Client: The target is the B5 domain of the phenylalanine--tRNA ligase beta subunit from Chlorobium luteolum. What is the site like?

Consultant: It spans helices and loops, mixing acidic side chains with arginines and hydrophobic patches.

Client: Here is the target: PALLVLPFRPRRANELLGTAIETDAMQAMLARIGFRTLALDEGVMQVEVPSCRIDVLQEIDLIEEVARLHGYDNIEA

The starting antibody Fv, numbered sequentially along each chain, is: VH: EVQLVQSGAEVKKPGESLKISCKGSGYNFKGGRMGWVRQMPGKGLEWMGYILPVVSNTRYSEKFKVQVTISADKSISTAYLQWSSLKASDTAMYYCARFDLIGKYTYLMDVWGQGTLVTVSS VL: DIVMTQTPLSLSVTPGQPASISCRSSQSLTHSNGNSYLHWYLQKPGQSPQLLIYEASNRFSGVPDRFSGSGSGTDFTLKISRVEAEDVGVYYCMQQFQEPYTFGQGTKVEIK

Predicted structure:
Amino acid sequence: PALLVLPFRPRRANELLGTAIETDAMQAMLARIGFRTLALDEGVMQVEVPSCRIDVLQEIDLIEEVARLHGYDNIEA
Amino acid sequence: EVQLVQSGAEVKKPGESLKISCKGSGYNFKGGRMGWVRQMPGKGLEWMGYILPVVSNTRYSEKFKVQVTISADKSISTAYLQWSSLKASDTAMYYCARFDLIGKYTYLMDVWGQGTLVTVSS
Amino acid sequence: DIVMTQTPLSLSVTPGQPASISCRSSQSLTHSNGNSYLHWYLQKPGQSPQLLIYEASNRFSGVPDRFSGSGSGTDFTLKISRVEAEDVGVYYCMQQFQEPYTFGQGTKVEIK
């Protein structure tokens, strides 16, 4: 059974969060919690969702994880 | 300490609008998913949906998707549940509940508000 | 939607005696990863619900060890080894395997 793979756009994440997090930093954050990047092409990461995270179903859920790992205190309201 | 304080009880007539609130404190509101749960009189619990305020993402139970609007105002750490036209069948207790990542795997409703009783009668 | 069925719906227990509540789901709540997305909540009289057990068997912080959860697939059980007066209320199982998240009908536990 293949794991879920979601497209993830670092530029969109920064736009929604109001941040300027580097793509490599987002990749490292996600890797720390088991989200593996399978490809990066034209600004889109293909991110493999660990099986234990059945709540992560869309790009917005990955953006939530980046926000959490970055630290909510570091995100302007 | 994390607290969720809900707005007071409401008595309304069918067809009226209503917006009830849930104010969070003791944690960073932006990052906490906020869910809403309905309990009809003498009945069990029904999950309605949630909002993630940091990106204004909402998820709805399909049963409630066209009946209510879930929203939030991050600047005052407050989530809302809103009806444009109440029905008698909307009479219920409404709870807000914060989701938090418990253990390793699942965001769970670990802190609940005190509830807001909404009574709709003609 | 996943239907959650609790039995019994009402339970009257002599203080100090055990209680057992069953929850059955209309489809498996156990993911191929081995985890079960089934949780238990208690609503004491006049209070908001509170989390007791998450992912079938893990006690939430502050929950006494007389509460235990077990089960997998479609069949789950909450046990109270020795019921105390403070344990009265309505117990709900809840699945978080797929949206919409759904609760059982509740099991009312009373002291006899």

Consultant: Every structure and change in binding here is computed, not measured.

Client: What comes of heavy Lys30 to Trp with heavy Leu101 to Gln?

Consultant: Predicted binding is reduced. Lys30 originally hydrogen-bonds to the backbone of target Tyr72 and Ile75, while Leu101 grazes target Arg68. The mutant cannot be placed reliably, so the cause is unclear.

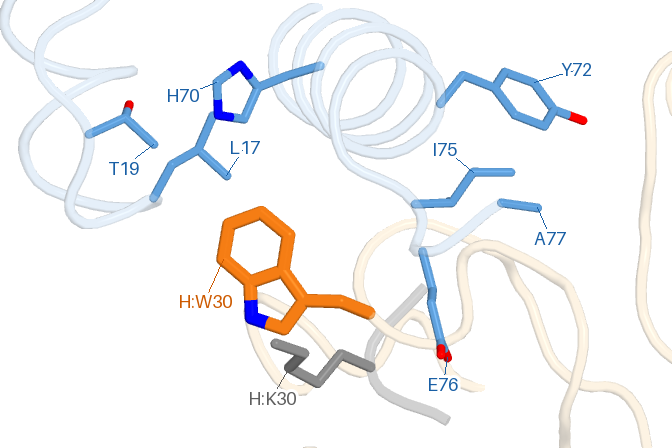
Heavy Lys30 to Trp near target Tyr72 and Ile75, with the old side chain gray, the new orange and the target blue. Here and below, any dashes link polar atoms that lie close in one sampled model; the discussion ignores those that don't recur across predictions.

Client: And heavy Gly31 to Phe?

Consultant: It is predicted to strengthen binding greatly and becomes the running best. Glycine's backbone hydrogen bond to target Tyr72 gives way to ring packing against target Ala67, His70 and Gly71. The pose shifts, bringing heavy Val54 and Val55 onto target Leu17 and Leu16. Added hydrophobic burial probably helps.

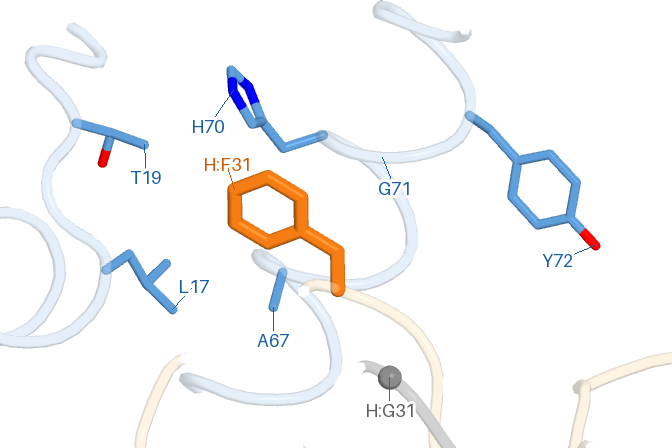
Heavy Gly31 to Phe, with target Ala67, His70 and Gly71.

Client: Keeping Phe31, what about heavy Tyr50 to Met and heavy Leu101 to Pro?

Consultant: That design is far inferior by the score. In the running best, Tyr50 brushes target Glu64 and Leu101 rests against target Arg53 and Arg68. No dependable pose emerges; proline may distort CDR-H3.

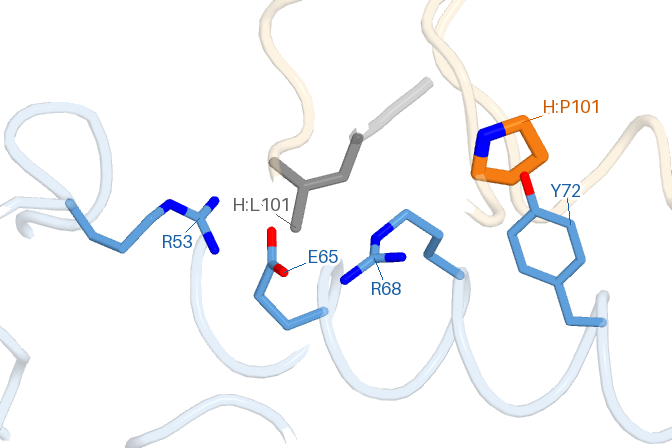
Heavy Leu101 to Pro, overlaid on the earlier pose, with target Arg53 and Arg68.

Client: Heavy Leu101 to Tyr with light Asn35 to Gly?

Consultant: Predicted binding is sharply reduced. Tyrosine keeps leucine's arginine contacts, but glycine gives up a faint touch on target Cys52, and heavy Asn57 loses its hydrogen bond to target Glu64. Either mutation could be responsible.

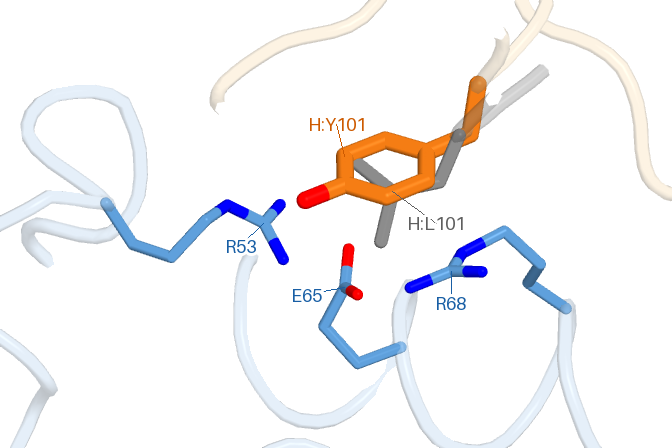
Heavy Leu101 to Tyr beside target Arg53 and Arg68.

Client: Heavy Leu52 to Asn with light Phe97 to Tyr?

Consultant: The pair badly underperforms in silico. Leu52 lies against target Glu64, and Phe97 against target Ile54. Added polarity may suit these packing spots poorly, though the new pose is uncertain.

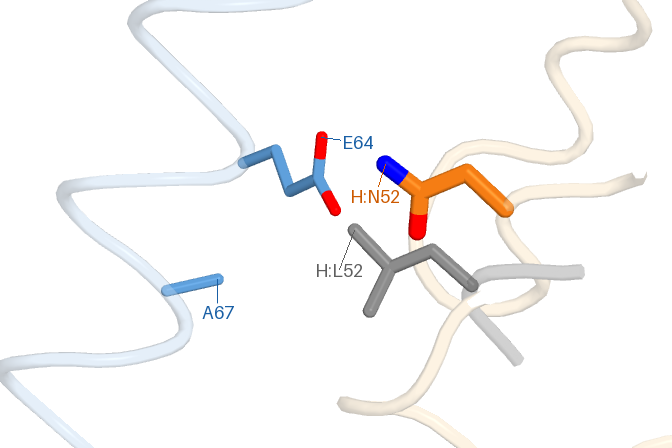
Heavy Leu52 to Asn near target Glu64 and Ala67.

Client: How about heavy Asn28 to Tyr and heavy Phe31 to Pro?

Consultant: They are predicted to weaken binding greatly. Position 28 moves its hydrogen bond from the backbone of target Asn74 to that of Ile75. Proline meets target Ala67 and Arg68 but lacks the ring's reach to His70 and Gly71, which may contribute.

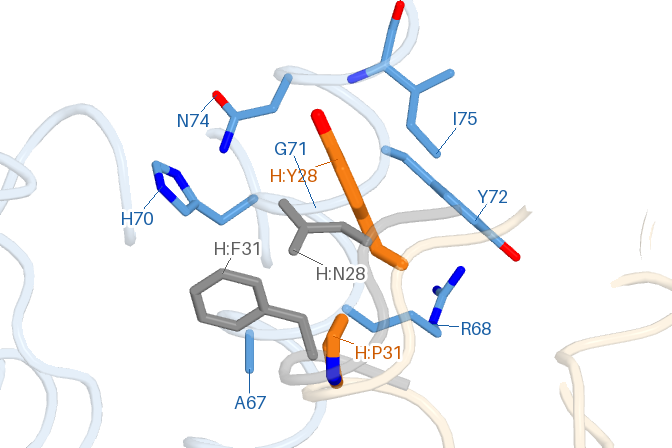
Heavy Asn28 to Tyr and Phe31 to Pro, with target Ala67, Gly71 and Ile75.

Client: Heavy Arg33 to Tyr with heavy Asn57 to Asp?

Consultant: Predicted binding is much reduced, with no trustworthy pose. Arg33 forms a salt bridge with target Glu64, and Asn57 hydrogen-bonds to it. Removing a positive charge and adding a negative one there plausibly causes repulsion.

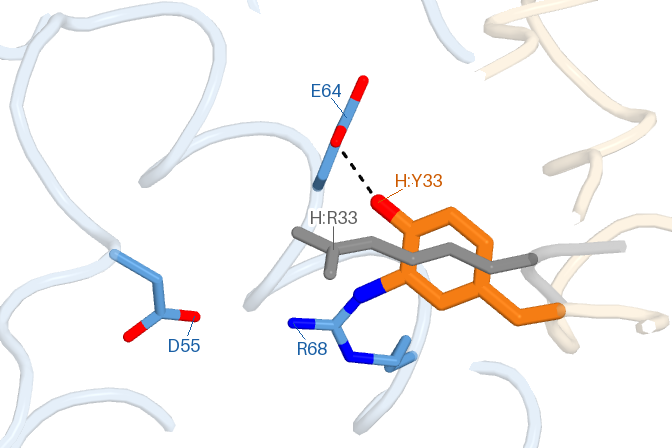
Heavy Arg33 to Tyr near target Asp55 and Glu64.

Client: Heavy Asn28 to Leu with heavy Leu101 to Trp?

Consultant: This design is inferior by the score. Position 28 trades its hydrogen bond to the target's Asn74 backbone for packing on Tyr72 and Ala77. Tryptophan retains both arginine contacts. With gains and losses elsewhere, no single cause stands out.

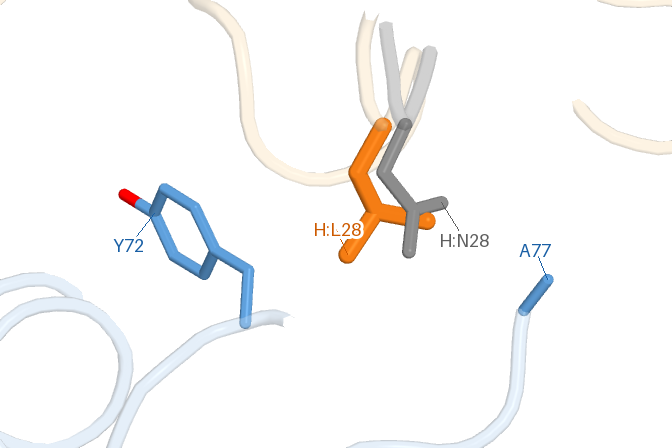
Heavy Asn28 to Leu near target Tyr72 and Ala77, with the old binder overlaid on the new pose.

Client: Heavy Asn57 to Leu alone?

Consultant: It is predicted to weaken binding markedly. Leucine cannot reproduce the hydrogen bond to target Glu64. The position may prefer a polar side chain, but the mutant's placement is unresolved.

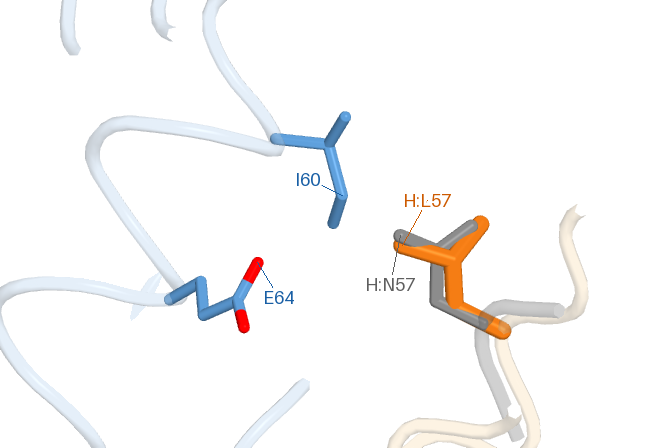
Heavy Asn57 to Leu beside target Ile60 and Glu64.

Client: And heavy Val54 to Ser?

Consultant: It underperforms severely in silico. Valine nestles against target Leu17, whereas serine only skims Leu16, Leu17 and Ala67. A small polar group probably covers this hydrophobic patch poorly.

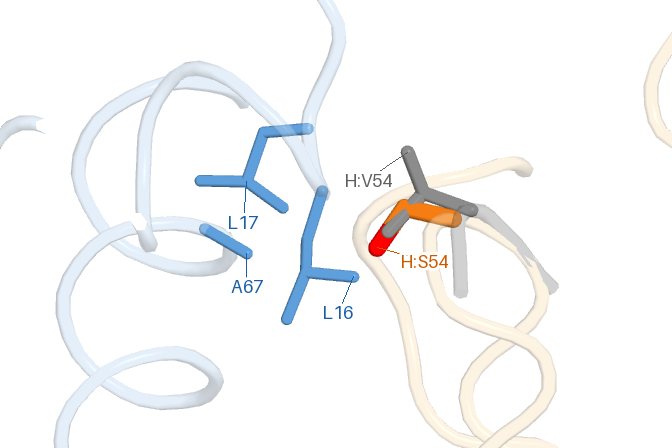
Heavy Val54 to Ser, with target Leu16, Leu17 and Ala67.

Client: Heavy Leu52 to Met with heavy Leu101 to Met?

Consultant: Predicted binding is improved, and both join the running best. The target partners stay the same: Glu64 for position 52, Arg53 and Arg68 for 101. Flexible methionine may fit more comfortably, but neither mutation can be credited separately.

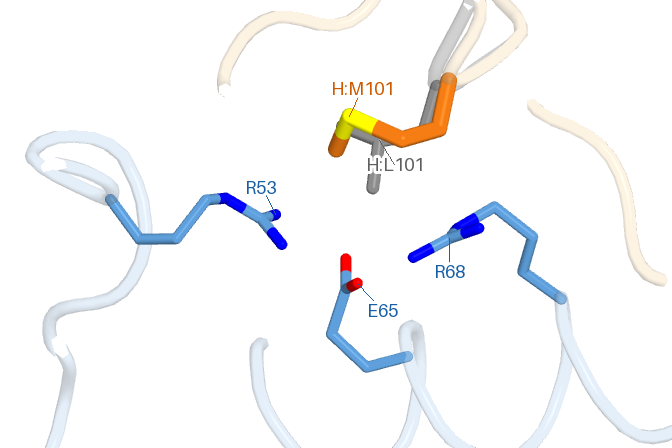
Heavy Leu101 to Met beside target Arg53 and Arg68.

Client: Heavy Pro53 to Asn with light Tyr37 to Phe?

Consultant: The design is far inferior by the score. Phenylalanine still meets target Ile54 but lacks the hydroxyl that bonds to target Cys52's backbone. Position 53 has no stable contact either way, though replacing proline could alter its loop.

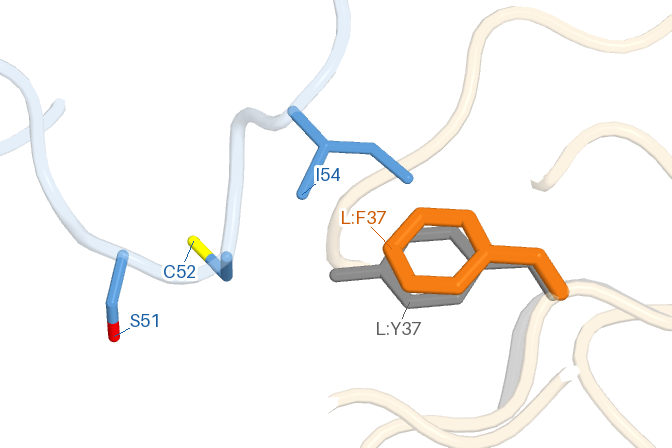
Light Tyr37 to Phe near target Cys52 and Ile54.

Client: Light Tyr37 to Val with light Phe97 to Thr?

Consultant: Predicted binding is greatly reduced. Both rings press against target Ile54, and Tyr37 also bonds to target Cys52. Shorter side chains probably cannot reach, although no reliable pose shows this.

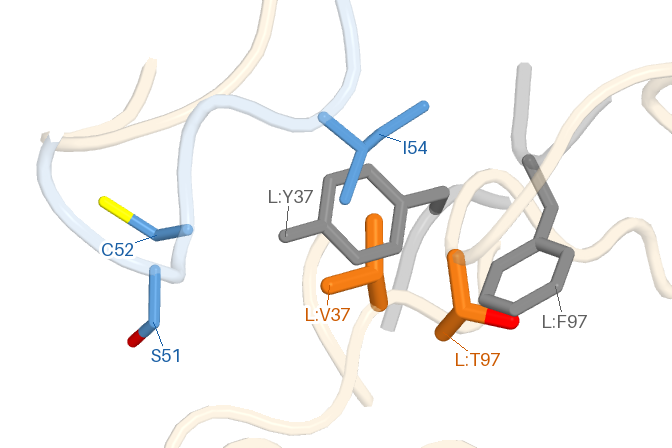
Light Tyr37 to Val and Phe97 to Thr, with target Cys52 and Ile54.

Client: What about heavy Arg59 to Lys?

Consultant: Predicted binding is essentially unchanged, so Arg59 stays. Both residues are positive and only graze target Asp61, which may explain the tolerance.

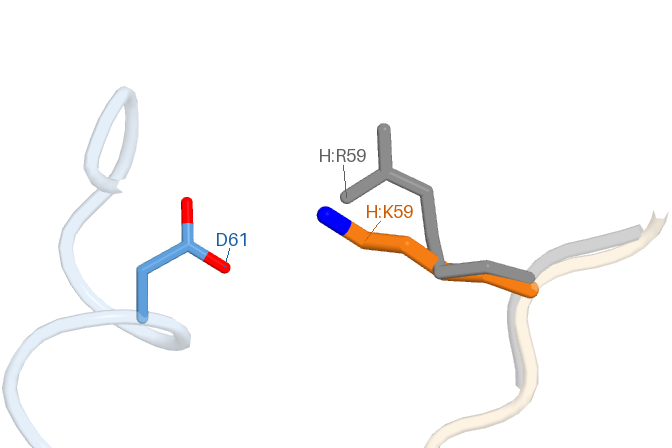
Heavy Arg59 to Lys beside target Asp61.

Client: Heavy Phe31 to Gly with heavy Asn57 to His?

Consultant: This design outperforms the running best in silico and replaces it. Glycine surrenders the ring's packing and just brushes target Tyr72, while heavy Asn28 regains target Tyr72 and Asp73. Histidine keeps asparagine's contact with target Ile60 but not its bond to Glu64. The contacts do not clearly explain the gain; Phe31's value may depend on its neighbours.

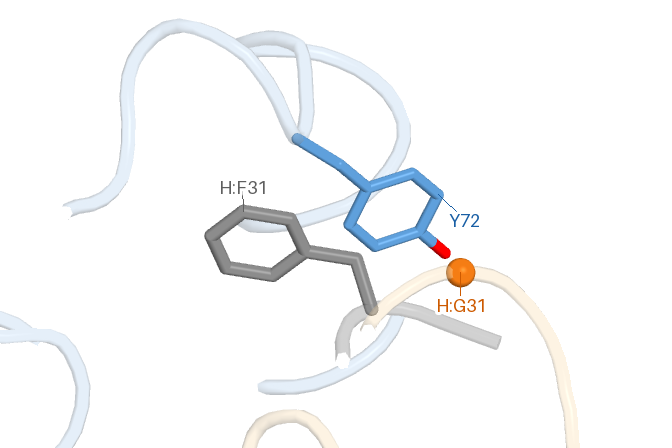
Heavy Phe31 to Gly near target Tyr72, with the old binder overlaid on the new pose.

Client: From there, heavy Gly31 to Val with light Tyr37 to Val?

Consultant: They are predicted to weaken binding substantially. Position 31 moves from brushing target Tyr72 to packing on Arg68, while position 37 loses target Cys52 and Ile54. That loss is a plausible cause, though not an isolated one.

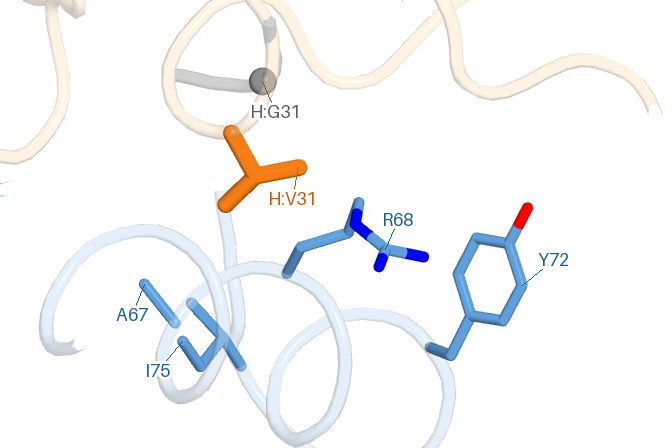
Heavy Gly31 to Val, with target Arg68 and Tyr72.

Client: And heavy Arg33 to Asn?

Consultant: It is far inferior by the score. Arginine bridges target Asp55 and Glu64; asparagine holds no lasting contact, and the pose changes. Those salt bridges apparently outweigh any repulsion from nearby target Arg53.

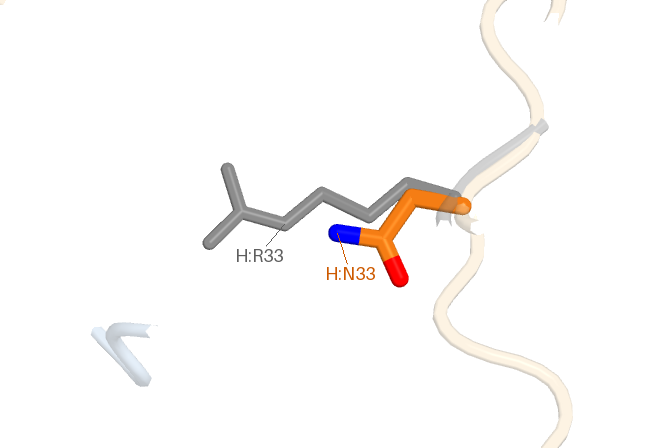
Heavy Arg33 to Asn, with the old binder overlaid on the new pose.

Client: Which design is best overall?

Consultant: The one carrying heavy Leu52 to Met, Asn57 to His and Leu101 to Met, with position 31 back at glycine. Its predicted binding is greatly improved over the start, and its interface is modelled confidently: VH: EVQLVQSGAEVKKPGESLKISCKGSGYNFKGGRMGWVRQMPGKGLEWMGYIMPVVSHTRYSEKFKVQVTISADKSISTAYLQWSSLKASDTAMYYCARFDMIGKYTYLMDVWGQGTLVTVSS VL: DIVMTQTPLSLSVTPGQPASISCRSSQSLTHSNGNSYLHWYLQKPGQSPQLLIYEASNRFSGVPDRFSGSGSGTDFTLKISRVEAEDVGVYYCMQQFQEPYTFGQGTKVEIK

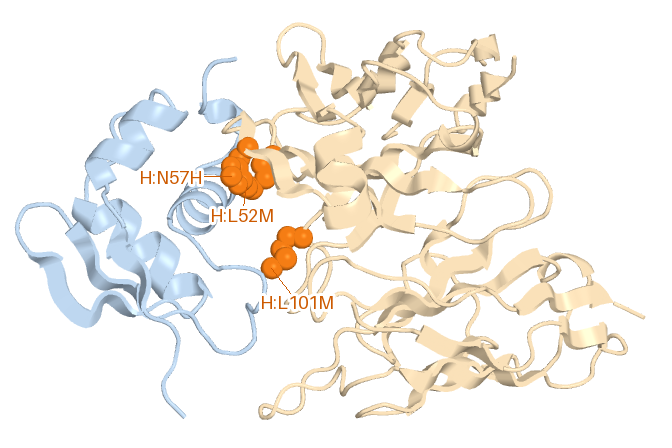
The final complex, with the target pale blue, the binder pale orange and side chains differing from the start as orange spheres.

Client: So what does this target want from a binder?

Consultant: The predictions favor arginine at heavy 33, facing target Asp55 and Glu64, and hydrophobic valine at heavy 54, which ends up against target Ala67, Tyr72 and Ile75. Single mutations support both.

Paired mutations suggest keeping aromatic light Tyr37 and Phe97 around target Ile54, with the tyrosine hydroxyl reaching Cys52's backbone. They also favor methionines at heavy 52 and 101, against target Glu64 and Arg68. Heavy 31 and 57 are best considered together: phenylalanine with asparagine does well, and glycine with histidine does better.

The predictions argue against neutralizing heavy 33, or placing serine at heavy 54 or leucine at heavy 57. Less certainly, they disfavor shrinking the light-chain aromatics and putting proline or large rings at heavy 101.